Interviewer: The binder covers a patch of strands and loops on small ribosomal subunit protein uS8 from Flavobacterium psychrophilum.

The target: MYTDPIADYLTRVRNAAKANHKVVEIPASNMKKEITKILFDQGYILSYKFEDNAVQGSIKIALKYDKVTKESVIRDIQRISKPGLRKYSGSSTIPRILNGLGIAIVSTSKGLMTGKLAKQLNVGGEVICYVY

The starting 67-residue minibinder: SAEYMALFELLLDVIKEQAKSPKYIRRARRLVRDVRQSEYAEDEDYLERVLAEFEQILREVREENAQ

This is the structural model for those sequences.
């Protein structure tokens, strides 16, 4: 039994990237799907596919590696808000990750989005993770 | 290898889905470009298969839009 399925998702992505795997497959959920879309839109993964199957569905992610350095584009992912210790931020206090070289993913009343977009829309929310 | 086949199947499925709509064809072209610029481009046979399937899908979309 997992008490934090989002942490499990992030750990599986991080571990697959460290191991230089080409594809990672993770059980689906709506929040995991939204995080995956943001990772793709921000350039951290090469591609993704949502597969519906009889039980839960799955998310397949094609991981992205630099042609020259061979290093993963995803250098790290940090789970921030956790069950039992939620972390929130107002629109003006969302941190800039690595001077804009990384992102924060924030769950807001207007949906899951990057910290940059949350600032632009003047909304705060729960800080889910940092990606860099 | 089995890992390359899993990647190949995933990329083709994504290209097929994106090519169903003219709105998303630009994303499909970007995916092909990203594959060419990635470490995966060192497998020339794999890249040729992806490109050939992509071009076929684009031909079918163009024919549908021309009716």
């Amino acid at each position: 039994m997992y008490t934090d399925p989002i942490a499990d998702y992030l750990t599986r992505v991080r571990n697959a990237a460290k191991a230089n795997h080409k594809v990672v497959e993770i059980p689906a959920s709506n929040m995991k799907k939204e995080i995956t879309k943001i990772l793709f839109d921000q350039g951290y993964i090469l591609s993704y596919k949502f597969e519906d199957n009889a039980v839960q569905g799955s998310i397949k992610i094609a991981l992205k590696y630099d042609k020259v350095t061979k290093e993963s584009v995803i250098r790290d992912i940090q789970r921030i808000s956790k069950p039992g210790l939620r972390k929130y931020s107002g629109s003006s206090t969302i941190p800039r990750i690595l001077n804009g070289l990384g992102i924060a993913i924030v769950s807001t009343s207007k949906g899951l989005m990057t910290g940059k977009l949350a600032k632009q829309l003047n909304v705060g929310g729960e800080v889910i993770c940092y990606v860099y | 290898s089995a890992e390359y086949m899993a990647l190949f199947e995933l990329l083709l499925d994504v290209i097929k889905e994106q090519a169903k709509s003219p709105k998303y064809i630009r994303r499909a072209r970007r995916l092909v470009r990203d594959v060419r610029q990635s470490e995966y481009a060192e497998d020339e046979d794999y890249l040729e298969r992806v490109l050939a399937e992509f071009e076929q899908i684009l031909r079918e979309v163009r024919e549908e839009n021309a009716q």

How do they meet?

Designer: The binder's first helix lays L7 and L10 against target V23, with E3 and Y4 beside target K22, and D13 paired with target K49. All structures and outcomes here are computed, not measured.

Interviewer: Does mutating L to F at position 31, with E to D at position 39, improve binding, or is it a liability?

Designer: It's a predicted liability. L31, in the second helix, rested on target L46, and loop residue E39 on target Y65. With a bulkier ring and a shorter acid, no reliable binding arrangement emerges. Either could be responsible.

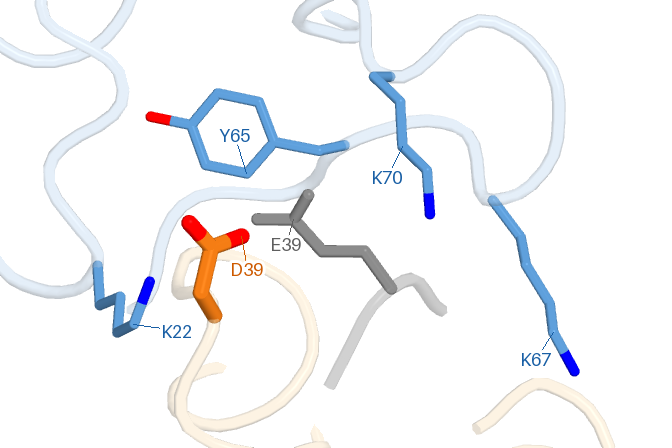
E to D at position 39, overlaid on the earlier pose near target Y65, with the old side chain gray, the new orange and target residues blue. In every panel, a dashed line is a polar contact in that particular model; the description keeps to bonds found in a majority of the models.

Interviewer: Is the variant with E to P at position 3 and L to F at position 7 a stronger binder than the running best?

Designer: No, it's predicted weaker. E3 hydrogen-bonded to target H21, and L7 fitted against target K22 and V23. Placement becomes uncertain, perhaps because proline cannot make that bond or phenylalanine crowds the site.

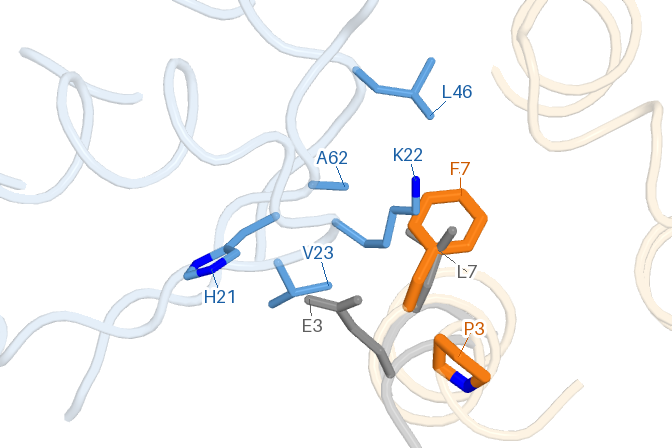
E to P at position 3 and L to F at position 7, near target H21, K22 and V23.

Interviewer: Does V to H at position 14 make the association less stable?

Designer: No, the modelled association becomes more stable, so this is the new running best. Valine only grazed the target. Histidine reaches target F40, S47 and Y48, hydrogen-bonding to the Y48 backbone, which plausibly helps. The binder also shifts, and its E48 pairs with target K22 and K67.

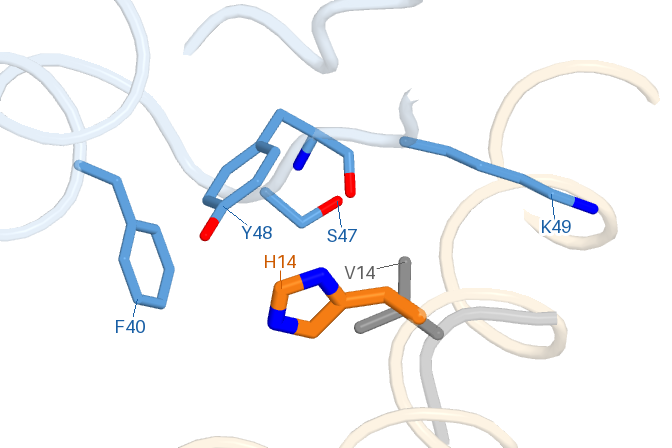
V to H at position 14, beside target F40, S47 and Y48.

Interviewer: Is the variant with H to Y at position 14 a stronger or weaker binder than the running best?

Designer: Weaker, by prediction. Tyrosine still touches target F40 and S47 but loses the Y48 hydrogen bond, and the binder shifts, breaking its E48 salt bridges. A ring alone apparently cannot replace histidine.

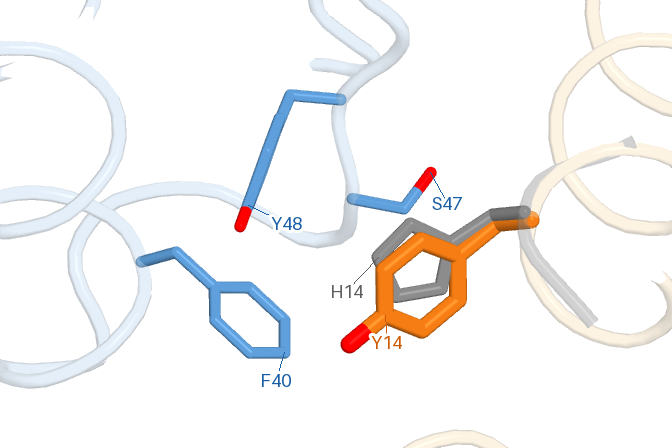
H to Y at position 14, beside target F40, S47 and Y48.

Interviewer: Should we avoid combining Y to V at position 4, D to T at position 13, L to Y at position 58 and R to I at position 62?

Designer: Yes, predicted binding drops sharply. The original residues met target K22, K49, L46 and F40, respectively, and the variant has no dependable pose. Losing the D13 salt bridge may contribute, but no mutation is isolated.

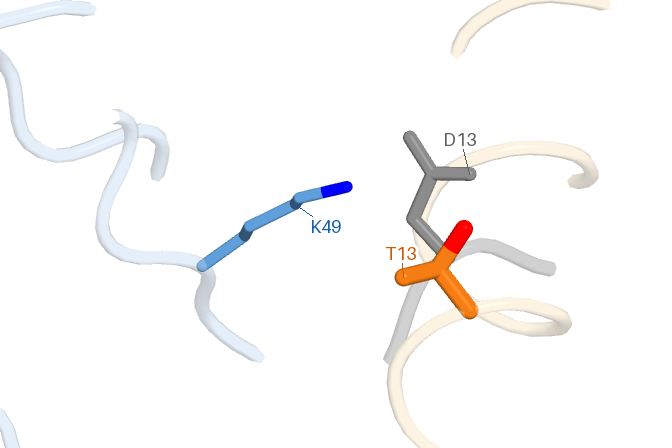
D to T at position 13, near target K49.

Interviewer: Would E to S at position 3, L to M at position 10, L to E at position 11 and L to P at position 51 make predicted binding weaker or stronger?

Designer: Much weaker, most likely, with no trustworthy placement. L11 lay against target L46, a greasy neighbor for a charged glutamate, and proline could disrupt the third helix. E3 and L10, both at the interface, are replaced too, so blame is uncertain.

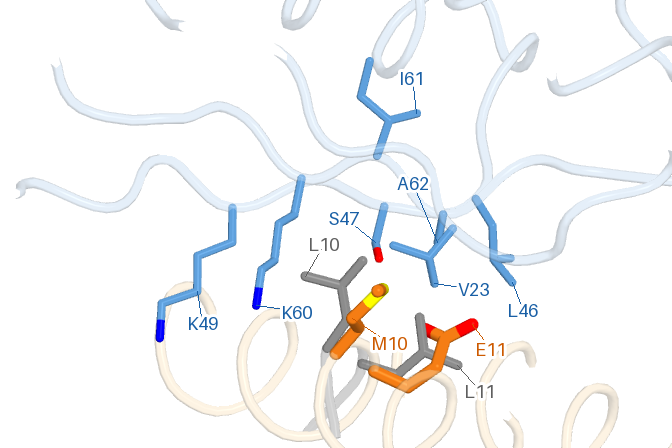
L to M at position 10 and L to E at position 11, overlaid on the earlier pose near target V23, L46 and A62.

Interviewer: Do L to M at position 10, H to V at position 14, and R to E at positions 59 and 62 help binding or hurt it?

Designer: They're predicted to hurt. Methionine keeps leucine's contacts and adds target S47 and Y48. But valine gives up histidine's hydrogen bond, position 62 leaves target F40, and the binder shifts. Position 59 has no lasting contact either way.

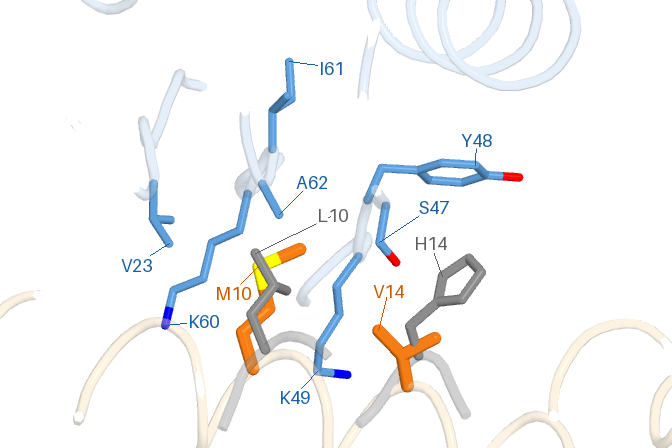
L to M at position 10 and H to V at position 14, near target V23, Y48 and K49.

Interviewer: Is the variant with L to H at position 10 stronger than the running best?

Designer: No, it's predicted far weaker, without a credible pose. Leucine nestled among target V23, K49, K60, I61 and A62. Those nonpolar groups and lysine stems probably suit a polar ring poorly.

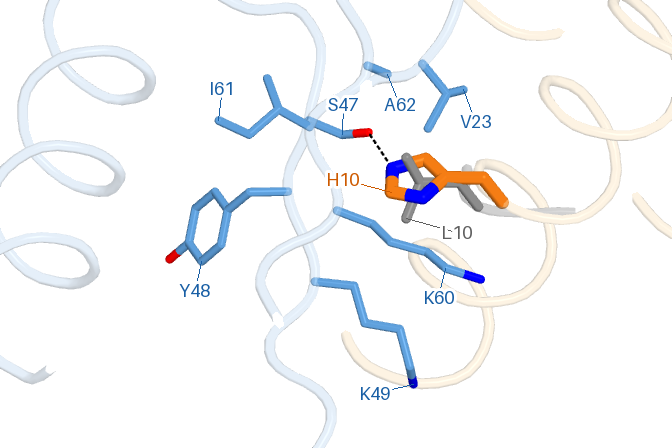
L to H at position 10, among target V23, K49, K60 and A62.

Interviewer: Do A to P at position 2 and H to V at position 14 destabilize the association?

Designer: Yes, the computed association is less stable. Position 2 stays clear of the target, while valine loses histidine's packing and hydrogen bond. The binder shifts, taking its L7 off target A62 and its L11 off target L46.

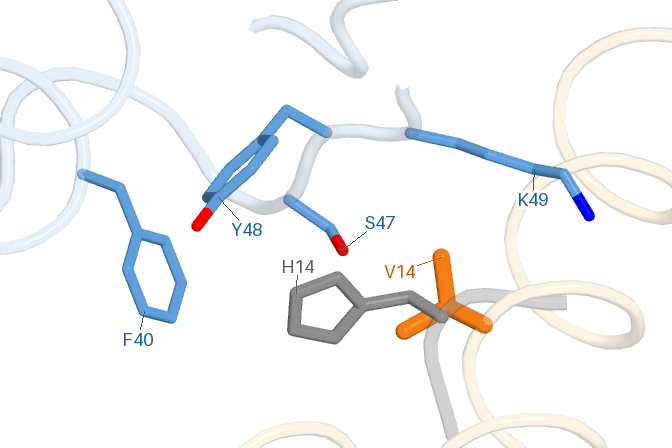
H to V at position 14, near target F40, S47 and Y48.

Interviewer: With D to Q at position 13 and R to F at position 62, is the binder stronger or weaker?

Designer: Far weaker, the prediction says, and its placement is unresolved. Glutamine lacks the charge that paired with target K49, and phenylalanine replaces an arginine resting on target F40. The effects can't be separated.

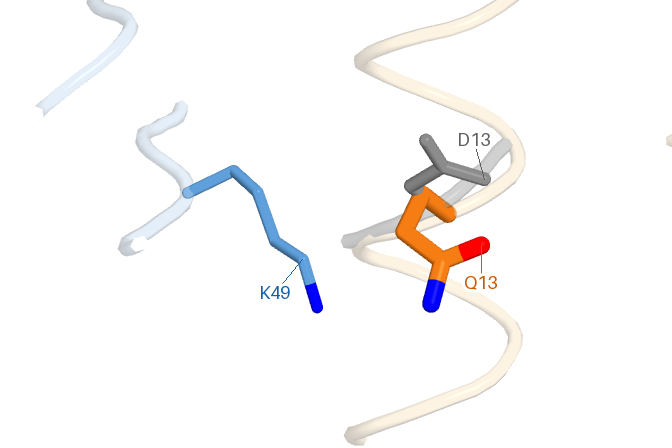
D to Q at position 13, near target K49.

Interviewer: Should we avoid the set of L to V at position 7, L to I at position 11, E to Q at position 17 and L to Q at position 58?

Designer: Yes, modelled binding drops. Isoleucine keeps contact with target L46, but the shorter valine loses target V23, Q58 leaves target L46, and Q17 no longer brushes target K49. The binder shifts, and thinner nonpolar packing may explain the decline.

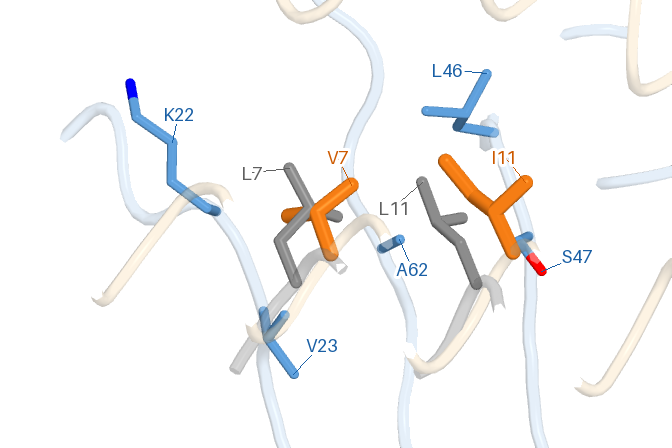
L to V at position 7 and L to I at position 11, near target V23, L46 and A62.

Interviewer: Is the variant with A to M at position 6 predicted to bind more weakly than the running best, or more strongly?

Designer: Much more weakly, the prediction suggests. Alanine just skimmed target V23, and methionine yields no convincing pose. There may be no room for a long side chain.

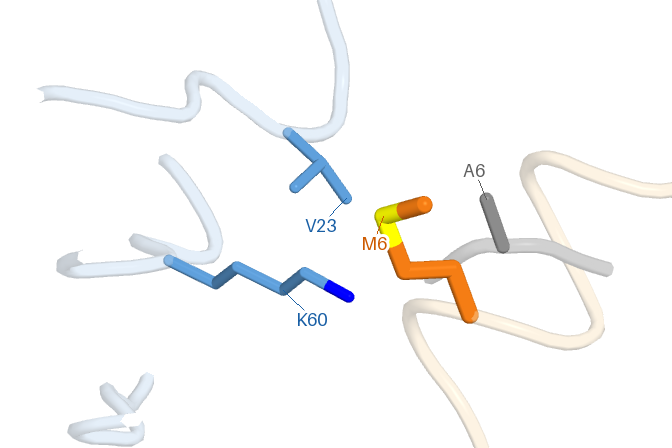
A to M at position 6, near target V23 and K60.

Interviewer: Is D to N at position 13 an improvement or a liability?

Designer: A large predicted liability, leaving the pose uncertain. Asparagine is about aspartate's size but neutral. That suggests pairing with target K49 outweighs any repulsion from nearby target E51, consistent with the threonine and glutamine variants.

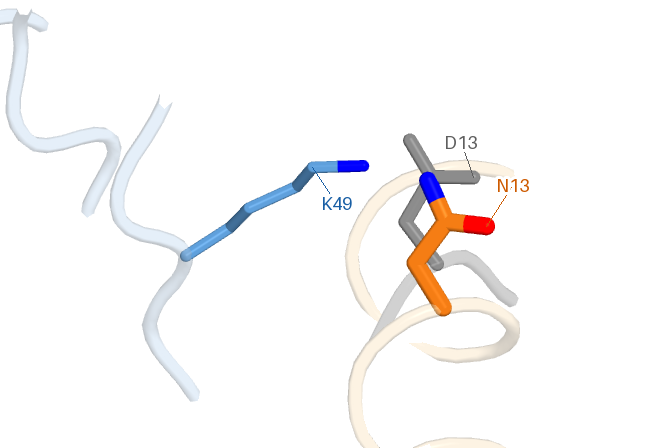
D to N at position 13, near target K49.

Interviewer: Is the variant with H to V at position 14 and A to S at position 41 stronger than the running best?

Designer: Yes, it's predicted far stronger and becomes the running best. Valine again only grazes the target, while binder E17 gains a salt bridge with target K49. This is simply the starting design plus S41, which points to serine. That loop residue makes no steady target contact, so the contacts don't explain how it helps.

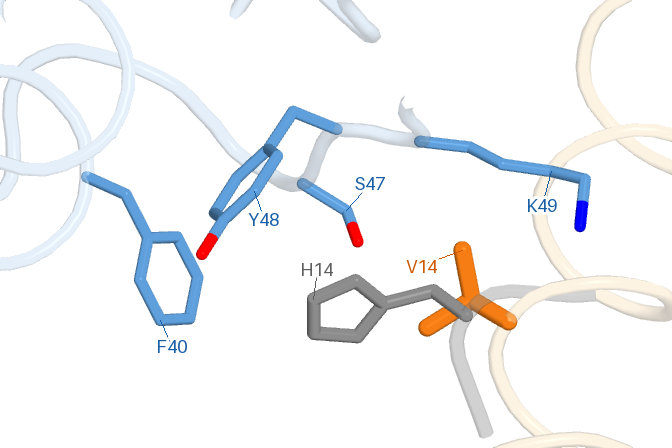
H to V at position 14, beside target S47, Y48 and K49.

Interviewer: Do E to W at position 3, Y to F at position 4, V to A at position 14 and E to A at position 55 make the association less stable?

Designer: Yes, much less stable in the model, with no reliable pose. E3 hydrogen-bonded to target H21 and K22, Y4 to target K22, and E55 paired with target K67. Removing those polar groups together could explain it, though position 14 shrinks too.

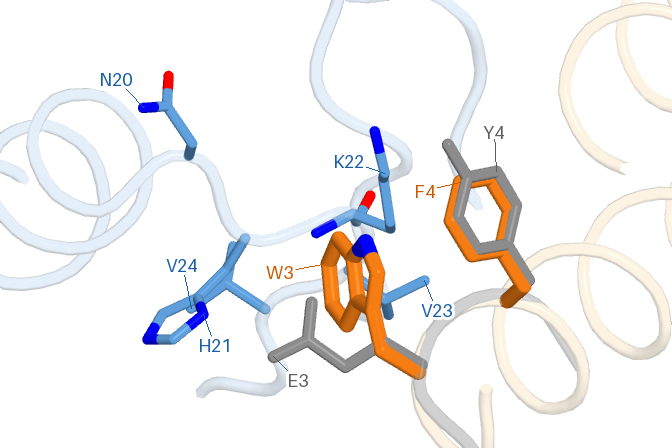
E to W at position 3 and Y to F at position 4, overlaid on the earlier pose near target H21 and K22.

Interviewer: Does L to N at position 10 give a stronger or weaker binder?

Designer: A far weaker one, by prediction. Leucine's packing on target V23, K49, K60 and A62 gives way to an unsettled pose. As with histidine, polarity seems unwelcome here.

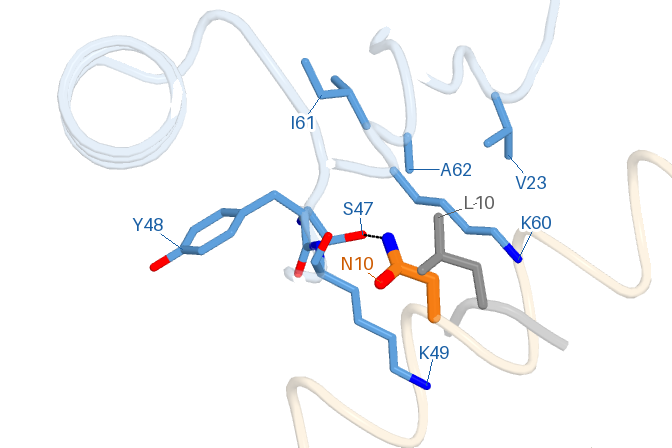
L to N at position 10, among target V23, K49, K60 and A62.

Interviewer: Should we avoid combining A to P at position 2, F to Y at position 8, A to D at position 52 and R to A at position 62?

Designer: No, it boosts predicted binding, and the mutations are kept. D52 forms a new salt bridge with target K67, a plausible but unisolated cause. Positions 2 and 8 stay off the target, and position 62 loses target F40, evidently a dispensable contact.

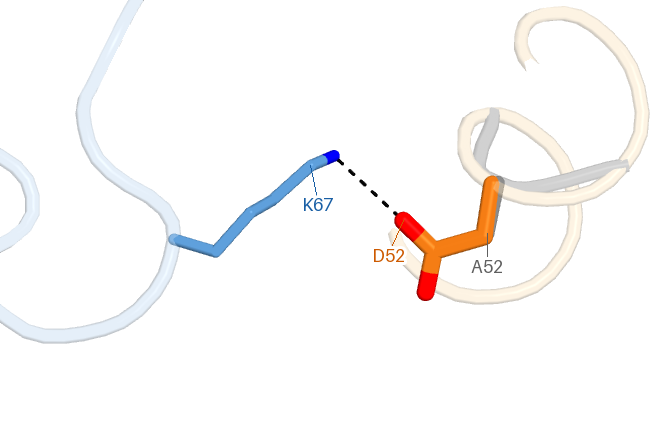
A to D at position 52, beside target K67.

Interviewer: Which design is best overall?

Designer: That one, predicted to bind far better than the start, with a confidently modelled interface. It carries P2, Y8, S41, D52 and A62, with valine restored at position 14.

Its sequence: SPEYMALYELLLDVIKEQAKSPKYIRRARRLVRDVRQSEYSEDEDYLERVLDEFEQILREVAEENAQ

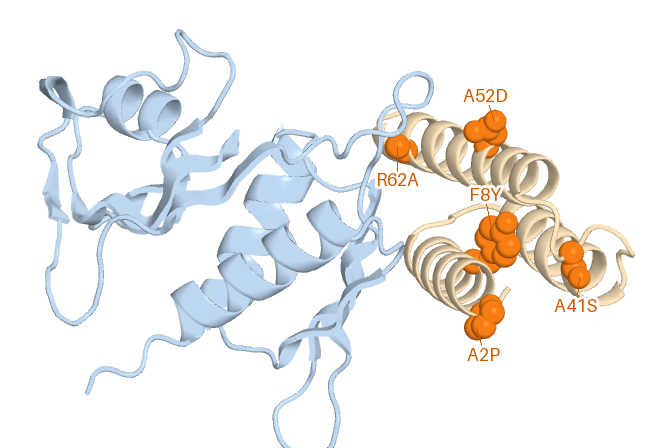
The final complex, target pale blue and binder pale orange, with side chains that differ from the start as orange spheres.

Interviewer: What does this target want from a binder?

Designer: The predictions favor leucines at binder positions 7 and 10 over target V23 and A62, a small residue at 6, and E3 and Y4 beside target H21 and K22. They favor acids facing lysines: D13 and E17 near target K49, E48 at target K22 and K67, and D52 and E55 at target K67. Serine is preferred at 41. At 14, histidine beats valine and tyrosine alongside A41, but is untested with S41. Avoid polar residues at 10, a long side chain at 6 and loss of the charge at 13.